# Redesigning an antibody against a bacterial cupin domain

The target was an (S)-ureidoglycine aminohydrolase cupin domain-containing protein from Pseudomonadota, possibly just one domain of it. The binder was an antibody Fv, and residues are numbered sequentially along each chain shown.

Target sequence: MSIANIMVYGQKLPAVEESRPDATKIIAGDPLQRTWNYYESSDGKLYSGIWEAEPGTWRINYDEAEYCIILEGQSRLTDEHGAVLELRPGSAIFIPPGFKGTWEVVTRTRKHYVIYL

Starting antibody: VH: QVQLQQSGAELMKPGASVKISCKATGYDITTDRTEWVKQRPGHGLEWIGEIFADDGFTNYNEKFKGKATFTADTSSNTAYMQLSSLTSEDSAVYYCARFAPEDKRAIDYWGQGTSVTVSS VL: DIKMTQSPSSMYASLGERVTITCKASQDISSFVSWFQQKPGKSPKTLIYRASNLFDGVPSRFSGSGSGQDYSLTISSLEYEDMGIYYCLQFFYLPKTFGSGTKLEIK

Computed backbone of the complex, before any changes:
Amino acid sequence: MSIANIMVYGQKLPAVEESRPDATKIIAGDPLQRTWNYYESSDGKLYSGIWEAEPGTWRINYDEAEYCIILEGQSRLTDEHGAVLELRPGSAIFIPPGFKGTWEVVTRTRKHYVIYL
Amino acid sequence: QVQLQQSGAELMKPGASVKISCKATGYDITTDRTEWVKQRPGHGLEWIGEIFADDGFTNYNEKFKGKATFTADTSSNTAYMQLSSLTSEDSAVYYCARFAPEDKRAIDYWGQGTSVTVSS
Amino acid sequence: DIKMTQSPSSMYASLGERVTITCKASQDISSFVSWFQQKPGKSPKTLIYRASNLFDGVPSRFSGSGSGQDYSLTISSLEYEDMGIYYCLQFFYLPKTFGSGTKLEIK
């Protein structure tokens, strides 16, 4: 195991996967998502990479845990009680399993994520 | 044969509340959004908001928060809008409509409208 | 809120004439616009979705075009049954907002 095995995000990009949230969950906009998944553990439980989305708002329900840091753009999380968390470049958050609410991408947002299933 | 059947015309006094029903046939209201729209002469069409009947999630136009309340009864396949604290400015025709979420993402069917008249 | 500036507010046109109705959005709405027709005493009816797509059962003389902030509905050859009020609606941003309407009458 050497330095050559360490992944530097933004370099040697993996294949991009494009998607949208389930159409029945989209509230506003056209949130095209792009995902560059750098790492998947051998047991399939740990994922890490880069995510980017175009403006839009959709309903979310996390079954997984996620650490992420916002690198570009502005987004908002809103819970089922209407409380809002603003996300800006430098925002570092952990989203626990069971979080339910909405994700709003206000301006194209890019994040680095670590997801544990 | 998708159809949205709304409740009949209402004559109301100021300060009262009214509840408008929107019964869907030909589809399950839990699969699509139900939209609510207000039409007054001289003011055109205004979007009041929407309800996702599967779990009761709602979006309201800020102008109508506190005025309109959406509910749905999935067992009767019926959406409802309640208007509270009625004033003459609430006199209008109110429509429900289906918003189809798939590739079209458009309103495709409208109810026949419910006229609400608030007397002074 | 996104303002949809619809023009003209009313017009007269002759049978067979080409008619164009416009909506200008206060911001780029990425072609998330629908067009509706409302005949007297009736509910609105969808004509065009996502700026340029003709809804099923709508006559081919209707078309939509535009991008960014500027959108139009065109009737290539006006027929008597096309009288009514026409509305645009944007749904890229919340709240969803309608244009003020265009009343189309046959002279």
């Amino acid at each position: 195991m050497s330095i050559a095995n360490i992944m530097v995000y933004g370099q040697k990009l993996p294949a991009v996967e494009e998607s949208r949230p389930d159409a029945t969950k989209i509230i506003a906009g056209d949130p095209l998502q792009r995902t560059w998944n750098y790492y998947e553990s051998s047991d399939g439980k740990l994922y890490s990479g880069i995510w980017e989305a175009e403006p839009g708002t959709w309903r979310i329900n996390y079954d997984e845990a996620e650490y992420c840091i916002i690198l570009e753009g502005q987004s908002r999380l809103t819970d089922e009680h209407g409380a809002v968390l603003e996300l800006r470049p430098g925002s570092a958050i952990f989203i626990p399993p069971g979080f339910k609410g909405t994700w709003e991408v206000v301006t194209r947002t890019r994040k680095h994520y670590v997801i544990y299933l | 044969q998708v159809q949205l059947q709304q409740s009949g015309a209402e004559l109301m006094k100021p300060g009262a509340s009214v509840k408008i029903s929107c019964k869907a046939t030909g589809y399950d209201i839990t699969t699509d959004r139900t939209e609510w729209v207000k039409q007054r002469p001289g003011h055109g069409l205004e979007w009041i908001g929407e309800i996702f009947a599967d779990d009761g999630f709602t979006n309201y136009n800020e102008k109508f928060k506190g005025k309109a309340t959406f509910t749905a009864d999935t067992s009767s396949n019926t959406a409802y809008m309640q208007l509270s604290s009625l004033t003459s400015e609430d006199s209008a025709v109110y429509y429900c409509a289906r918003f189809a979420p798939e590739d079209k993402r458009a309103i495709d069917y409208w109810g026949q409208g419910t006229s609400v008249t608030v007397s002074s | 809120d996104i303002k949809m500036t619809q023009s003209p507010s009313s017009m007269y046109a002759s049978l067979g004439e080409r008619v164009t109705i416009t909506c200008k959005a206060s911001q780029d709405i990425s072609s998330f616009v629908s067009w509706f027709q409302q005949k007297p005493g009736k509910s609105p009816k969808t004509l065009i979705y996502r700026a340029s797509n003709l809804f099923d059962g709508v006559p081919s003389r209707f078309s939509g075009s535009g991008s960014g902030q500027d959108y139009s509905l065109t009737i290539s050859s006006l027929e008597y049954e096309d009288m009514g009020i026409y509305y645009c609606l944007q749904f890229f941003y919340l709240p969803k907002t309608f244009g003020s309407g265009t009343k189309l009458e046959i002279k």

The site centred on the target's short A23–K25 helix and the I26–D30 loop after it, flanked by loop residue P55 and strand residues R59, T102 and V106. Every structure and binding outcome here was computed, with nothing measured in the lab. A script chose the changes, applying each set to the best design so far, called the parent.

## Heavy-chain D55→N and light-chain L94→Y

This pair was predicted to diminish binding sharply, and the complex could not be modelled reliably. In the parent, heavy-chain D55 formed a salt bridge with target R59, while light-chain L94 lay against target I27 and A28. Asparagine lacks the charge for that bridge, and tyrosine may have been too bulky for the small hydrophobic patch. Either could have been responsible, and neither was kept.

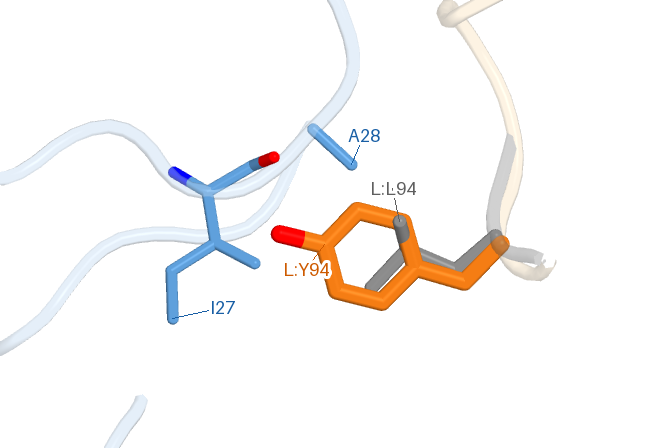
Light-chain L94→Y, laid onto the parent's pose beside target I27 and A28, with the old side chain gray, the new one orange and target residues blue. Only one of the repeated predictions is pictured each time, with dashes for its possible hydrogen bonds; the text follows the consensus of the predictions, so the two can differ.

## Heavy-chain T31→Y and light-chain F92→T

Predicted affinity decreased greatly, leaving the parent in place. Heavy-chain T31 had only grazed target T24, whereas light-chain F92 rested on target G29 and shared a backbone hydrogen bond with it. A large tyrosine might crowd the helix, and β-branched threonine might shift the bonded backbone, but there was no trustworthy structure to check either idea against.

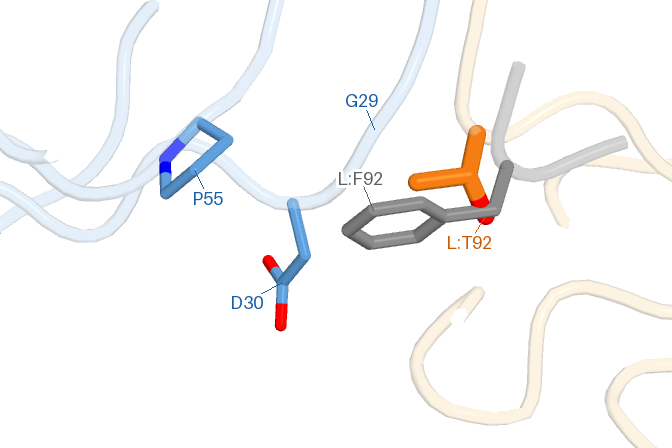
Light-chain F92→T near target G29, D30 and P55.

## Heavy-chain D54→R and F57→G

The design was expected to be a much weaker binder and was discarded, with its placement on the target uncertain. Heavy-chain D54 had been salt-bridged to target R59, so arginine put a positive charge where a negative one had been. Glycine also removed the heavy-chain ring that covered target I27, R59 and T102. Charge repulsion and lost hydrophobic contact were both plausible costs.

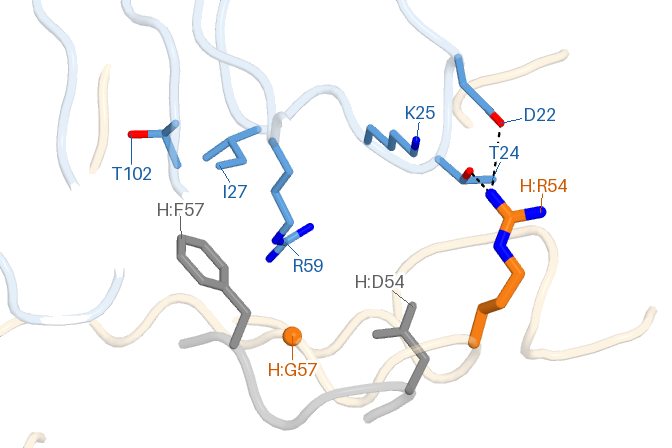
Heavy-chain F57→G and D54→R, with target residues including I27, R59 and T102.

## Heavy-chain D55→W and P101→L

These changes were predicted to be strongly deleterious and were dropped. No dependable complex emerged. Tryptophan could not reproduce the salt bridge from heavy-chain D55 to target R59. Leucine replaced heavy-chain P101, which had sat against target T24, and may have altered the shape of CDR-H3.

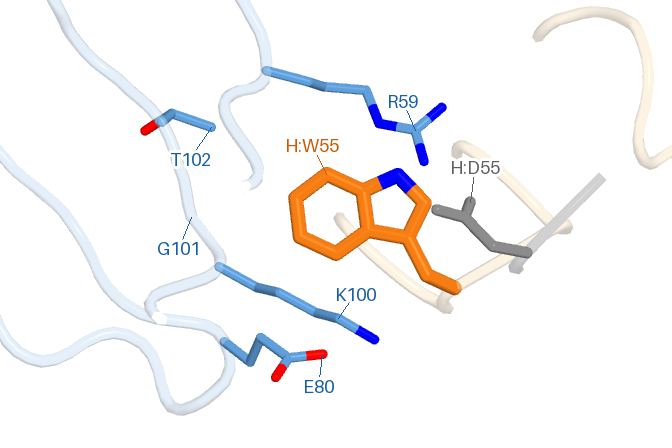
Heavy-chain D55→W near target R59, E80, K100 and T102.

## Heavy-chain F52→W and N59→Q, light-chain F91→N and Y93→R

Together, these were predicted to boost binding, and the design became the parent. Heavy-chain W52 kept the phenylalanine's contacts with target I27 and R59 and added a hydrogen bond to the T24 backbone, which an indole NH can donate and a phenyl ring cannot. Heavy-chain Q59 stayed peripheral, brushing target I27 and now T102.

Neither of the replaced light-chain aromatics had touched the target consistently. Now N91 lightly met target A28 and G29, while R93 reached target V106 and hydrogen-bonded to its backbone. Light-chain F92 also gained contact with target P55. The new backbone bonds may explain the gain, though no single change could be credited. It came despite heavy-chain D54 losing its salt bridge to target R59.

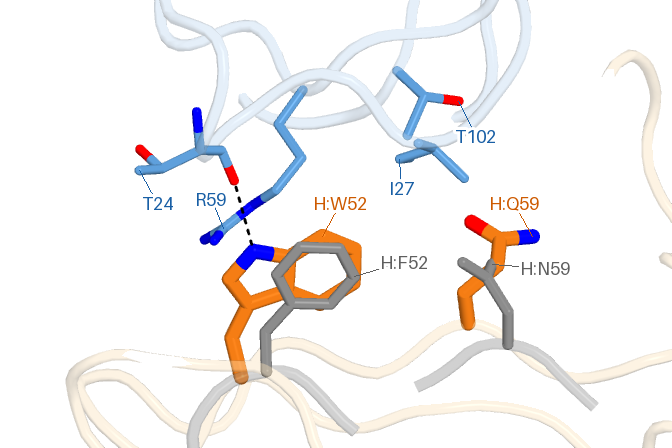
Heavy-chain F52→W and N59→Q with target T24, I27, R59 and T102.

## Heavy-chain F57→P and light-chain F32→P

A large decrease in predicted affinity ruled this design out, and its binding geometry was unresolved. Heavy-chain F57 had covered target I27 and R59, and light-chain F32 had covered target G29 and D30. Proline offers less surface and restricts the backbone, so either loop could have been distorted.

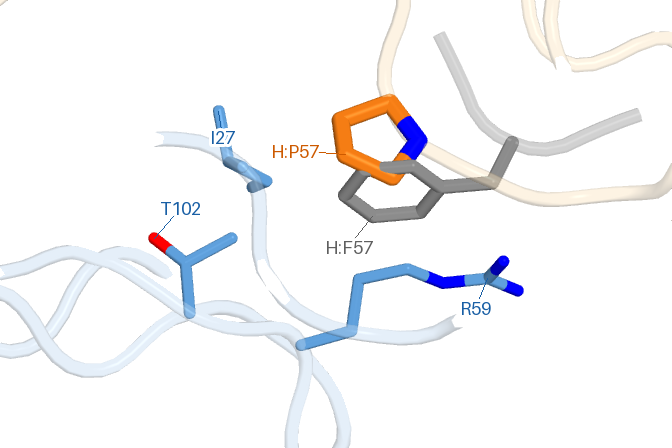
Heavy-chain F57→P beside target I27, R59 and T102.

## Heavy-chain W52→F, F57→Y and R105→L, light-chain R93→S

This combination was predicted to diminish binding severely and was not kept. Without a reliable model, only the parent's contacts offered clues. The changes removed the side chains that hydrogen-bonded to target backbone at T24 (heavy-chain W52), G29 (heavy-chain R105) and V106 (light-chain R93), along with R105's salt bridge to target D30. Heavy-chain Y57 also added a hydroxyl to the ring beside target I27 and R59.

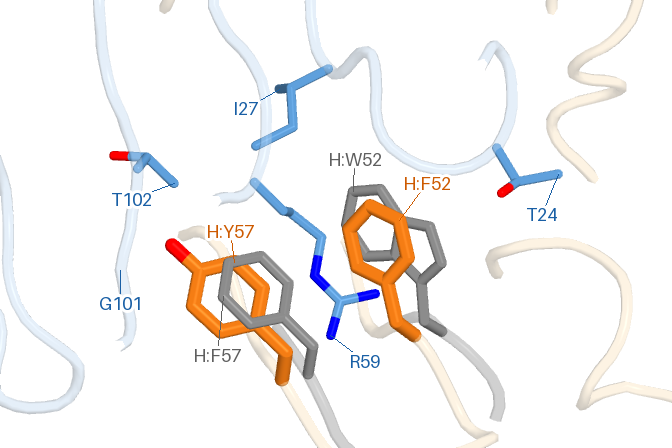
Heavy-chain W52→F and F57→Y near target T24, I27, R59 and T102.

## Light-chain F32→Y and N91→W

The result was expected to be a weaker binder, so the parent stayed. Light-chain Y32 still lay against target G29 and D30 and even gained a hydrogen bond to D30, but heavy-chain R105 lost its salt bridge to that same aspartate. Light-chain W91 only skimmed target A28 and G29, as asparagine had. The extra bulk apparently bought little, and a new hydrogen bond did not guarantee a better design.

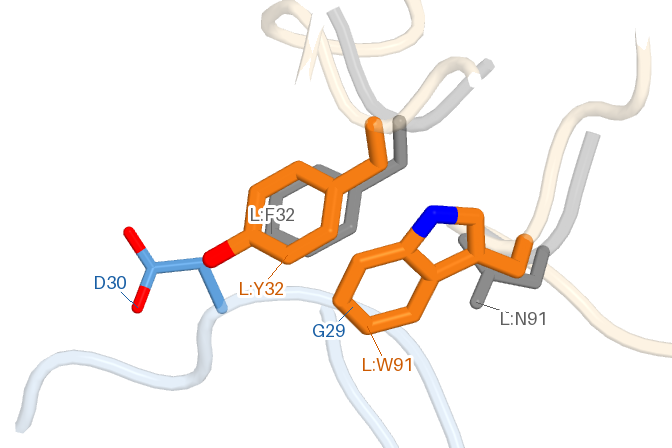
Light-chain F32→Y and N91→W beside target G29 and D30.

## Heavy-chain R33→L and F57→E

The pair was predicted to be highly deleterious, gave no credible docking arrangement and was set aside. Heavy-chain R33 had hydrogen-bonded to the backbone of target I26, which a leucine side chain cannot do. Glutamate at heavy-chain 57 could in principle pair with target R59, but would be a poor substitute for a ring against hydrophobic I27.

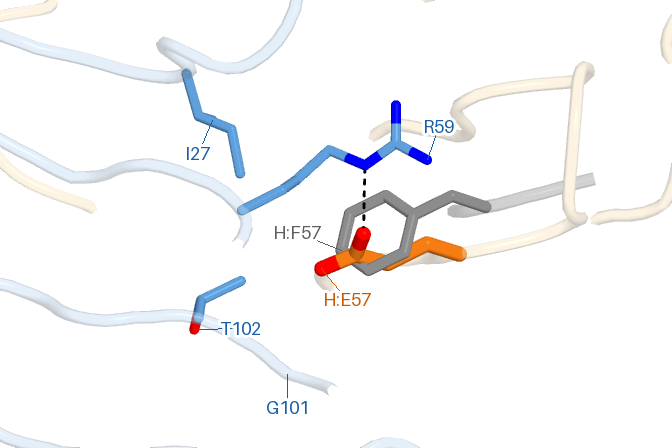
Heavy-chain F57→E near target I27, R59 and T102.

## Light-chain F32→V and K96→M

Predicted affinity increased greatly, making this the new parent. Both positions actually touched the target less: light-chain V32 only brushed target G29 and D30, and M96 lost the lysine's marginal contact with target I27.

The gains appeared on the heavy chain, where R33 added a hydrogen bond to the target I27 backbone, D103 met target A23 and R105 settled against target D30. Trimming the ring may have let the target loop seat better, or removing the lysine may have spared a charge from burial near I27. The two effects were not separated.

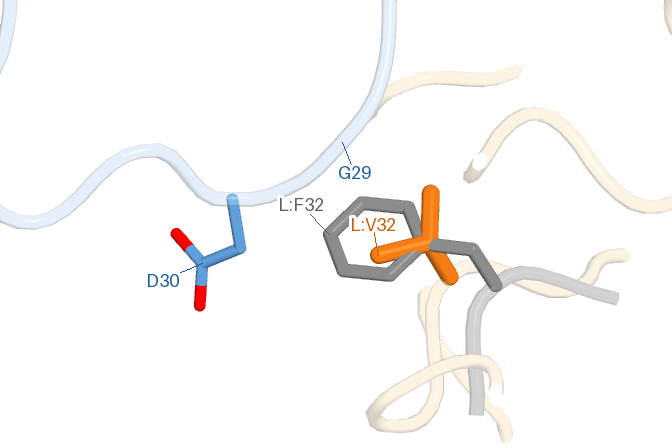
Light-chain F32→V with target G29 and D30.

## Heavy-chain P101→R and light-chain F92→G

These changes were predicted to be beneficial, and both were carried forward. Heavy-chain P101 no longer had a consistent target contact in the parent, whereas arginine hydrogen-bonded to the target T24 backbone. Light-chain G92 gave up the ring's contacts with target G29 and P55 but preserved the backbone hydrogen bond to G29, suggesting that the ring was dispensable here.

The heavy-chain contacts shifted too. R33 gained contact with target I27, W52 with K25 and E102 with T24, while Q59 drew away from I27 and D103 from A23. Heavy-chain R105 was also no longer close to target R20, which may have eased repulsion.

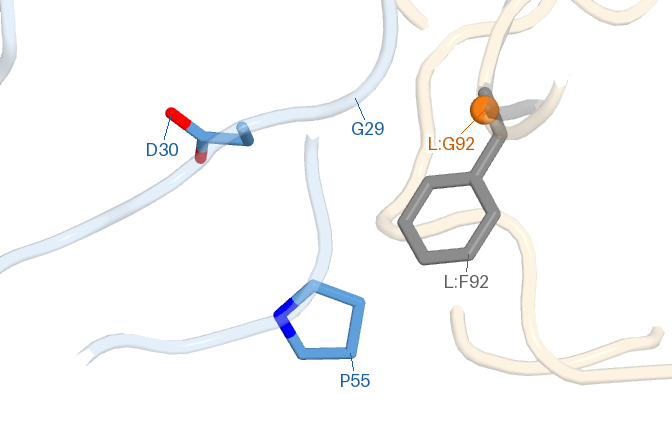
Light-chain F92→G near target G29, D30 and P55.

## Heavy-chain D55→E and light-chain V32→P

This design was expected to bind far more weakly and was rejected. Heavy-chain E55 retained the salt bridge to target R59, but heavy-chain R101 now sat near that same positive residue. Light-chain P32 barely reached target G29, where valine had by then made firm contact. Repulsion and a looser fit may both have contributed.

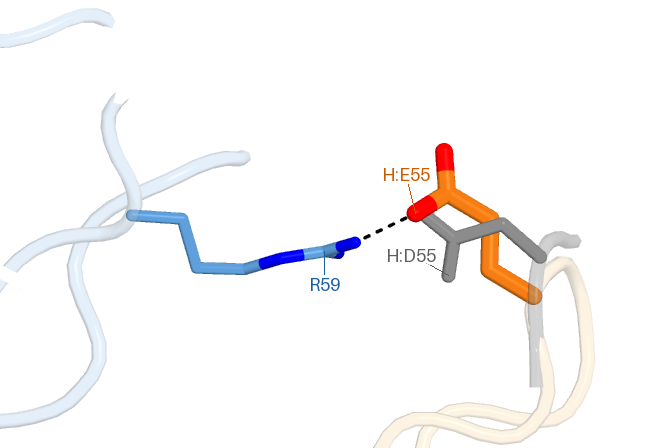
Heavy-chain D55→E beside target R59.

## Heavy-chain D55→E and F57→I

Predicted affinity decreased steeply, and the parent was retained. Heavy-chain E55 again preserved the bridge to target R59. Heavy-chain I57 touched R59 but lost the phenylalanine's contacts with target I27 and T102, suggesting that a branched side chain could not span the patch. Glutamate's extra length may also have mattered, since it was never tested alone.

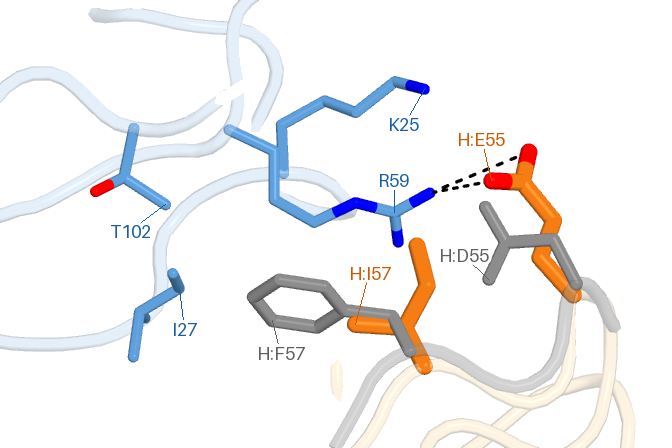
Heavy-chain F57→I and D55→E with target K25, I27, R59 and T102.

## Heavy-chain R33→Y and light-chain S30→F

The changes were predicted to diminish binding greatly and were not adopted. Heavy-chain Y33 traded arginine's hold on target I26 and I27 for hydrogen bonds to target R59 and the T24 backbone. Heavy-chain W52 lost its contacts with target K25, I27 and R59, so the centre of the interface appeared disrupted.

Light-chain F30 rested on target P55, which serine had only grazed along with D30. Heavy-chain R105 regained its salt bridge to target D30 but came near target R20 again. These peripheral gains evidently did not compensate.

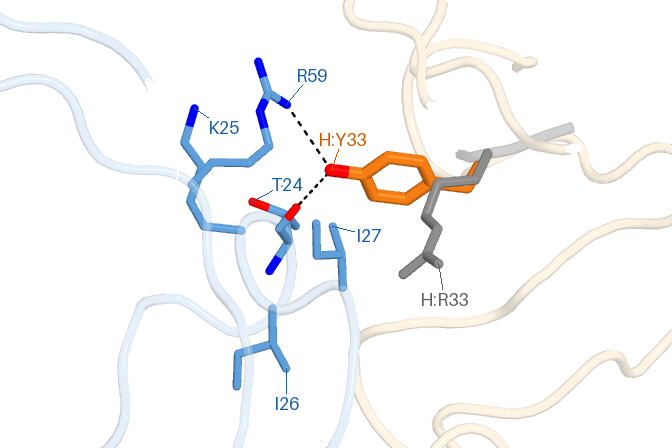
Heavy-chain R33→Y among target T24, K25, I26, I27 and R59.

## Heavy-chain R33→W, W52→L and F57→Y, light-chain S30→Y

This set was predicted to be severely deleterious, and it was dropped without yielding a convincing complex. It replaced heavy-chain R33, W52 and F57, all of which had converged on target I27, and removed the arginine that bonded to the I26 and I27 backbone. That seemed a likelier cause than the change at light-chain 30, which only fringed target D30 and P55.

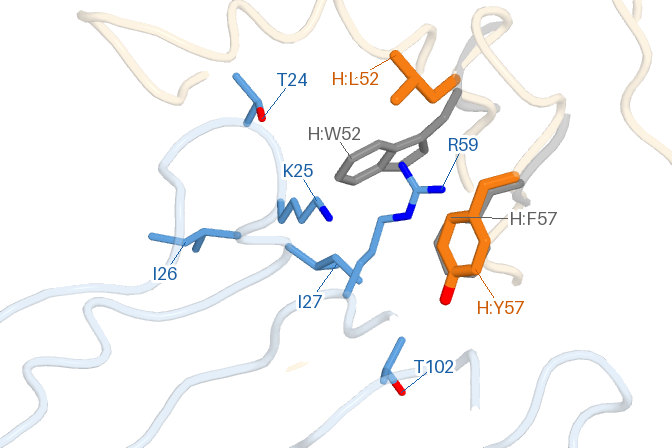
Heavy-chain F57→Y and W52→L near target K25, I26, I27 and R59.

## Heavy-chain R33→K and F57→Y

Predicted affinity decreased, and the parent stood. Heavy-chain K33 kept the positive charge but only brushed target I26 and I27, losing the backbone hydrogen bonds. This suggested that arginine's broad guanidinium group mattered beyond its charge. Heavy-chain Y57 held on to target I27 and R59 but lost T102. Heavy-chain R105 once more bridged to target D30 while approaching target R20.

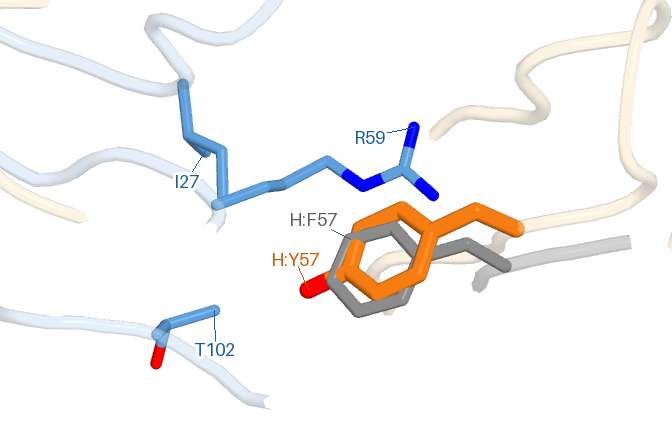
Heavy-chain F57→Y with target I27, R59 and T102.

## The final design and what the target wants

The best design was the one that introduced heavy-chain P101→R and light-chain F92→G. It also carried heavy-chain F52→W and N59→Q, and light-chain F32→V, F91→N, Y93→R and K96→M. Its interface was modelled with confidence, and it was expected to be a much stronger binder than the starting antibody.

Final antibody: VH: QVQLQQSGAELMKPGASVKISCKATGYDITTDRTEWVKQRPGHGLEWIGEIWADDGFTQYNEKFKGKATFTADTSSNTAYMQLSSLTSEDSAVYYCARFAREDKRAIDYWGQGTSVTVSS VL: DIKMTQSPSSMYASLGERVTITCKASQDISSVVSWFQQKPGKSPKTLIYRASNLFDGVPSRFSGSGSGQDYSLTISSLEYEDMGIYYCLQNGRLPMTFGSGTKLEIK

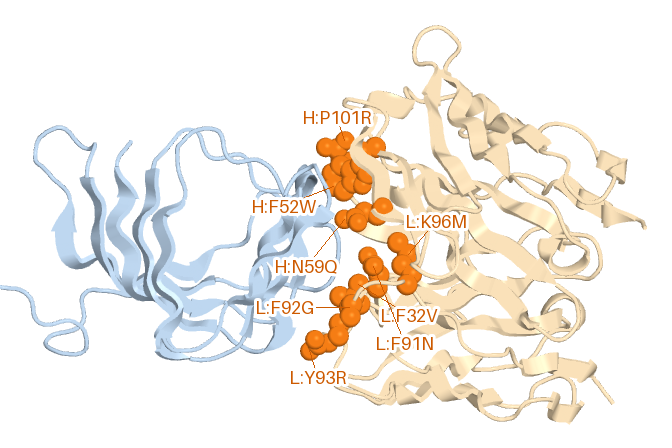
The whole final complex, with the target pale blue, the binder pale orange and side chains that differ from the start shown as orange spheres.

The predictions favored hydrogen bonding to the target's exposed backbone. Heavy-chain R33 bonded to I26 and I27, and heavy-chain R101 to T24. On the light chain, N91 bonded to I27, R93 to V106, and the backbones of N91 and G92 to G29.

They also favored hydrophobic cover around target I27, supplied by heavy-chain W52 and F57 and light-chain L94. Both rings extended to target R59, which paired with the short acidic heavy-chain D55. The heavy-chain D54 and R105 salt bridges were absent from the final model and appeared less important. Beside target G29, the preferred design had small residues, light-chain V32 and G92.

The changes to avoid were replacements of heavy-chain R33, D55 or F57, even conservative ones, and proline or tyrosine at light-chain 32. Every design carrying one was predicted to bind more weakly than its parent, although each included other changes that could share the blame.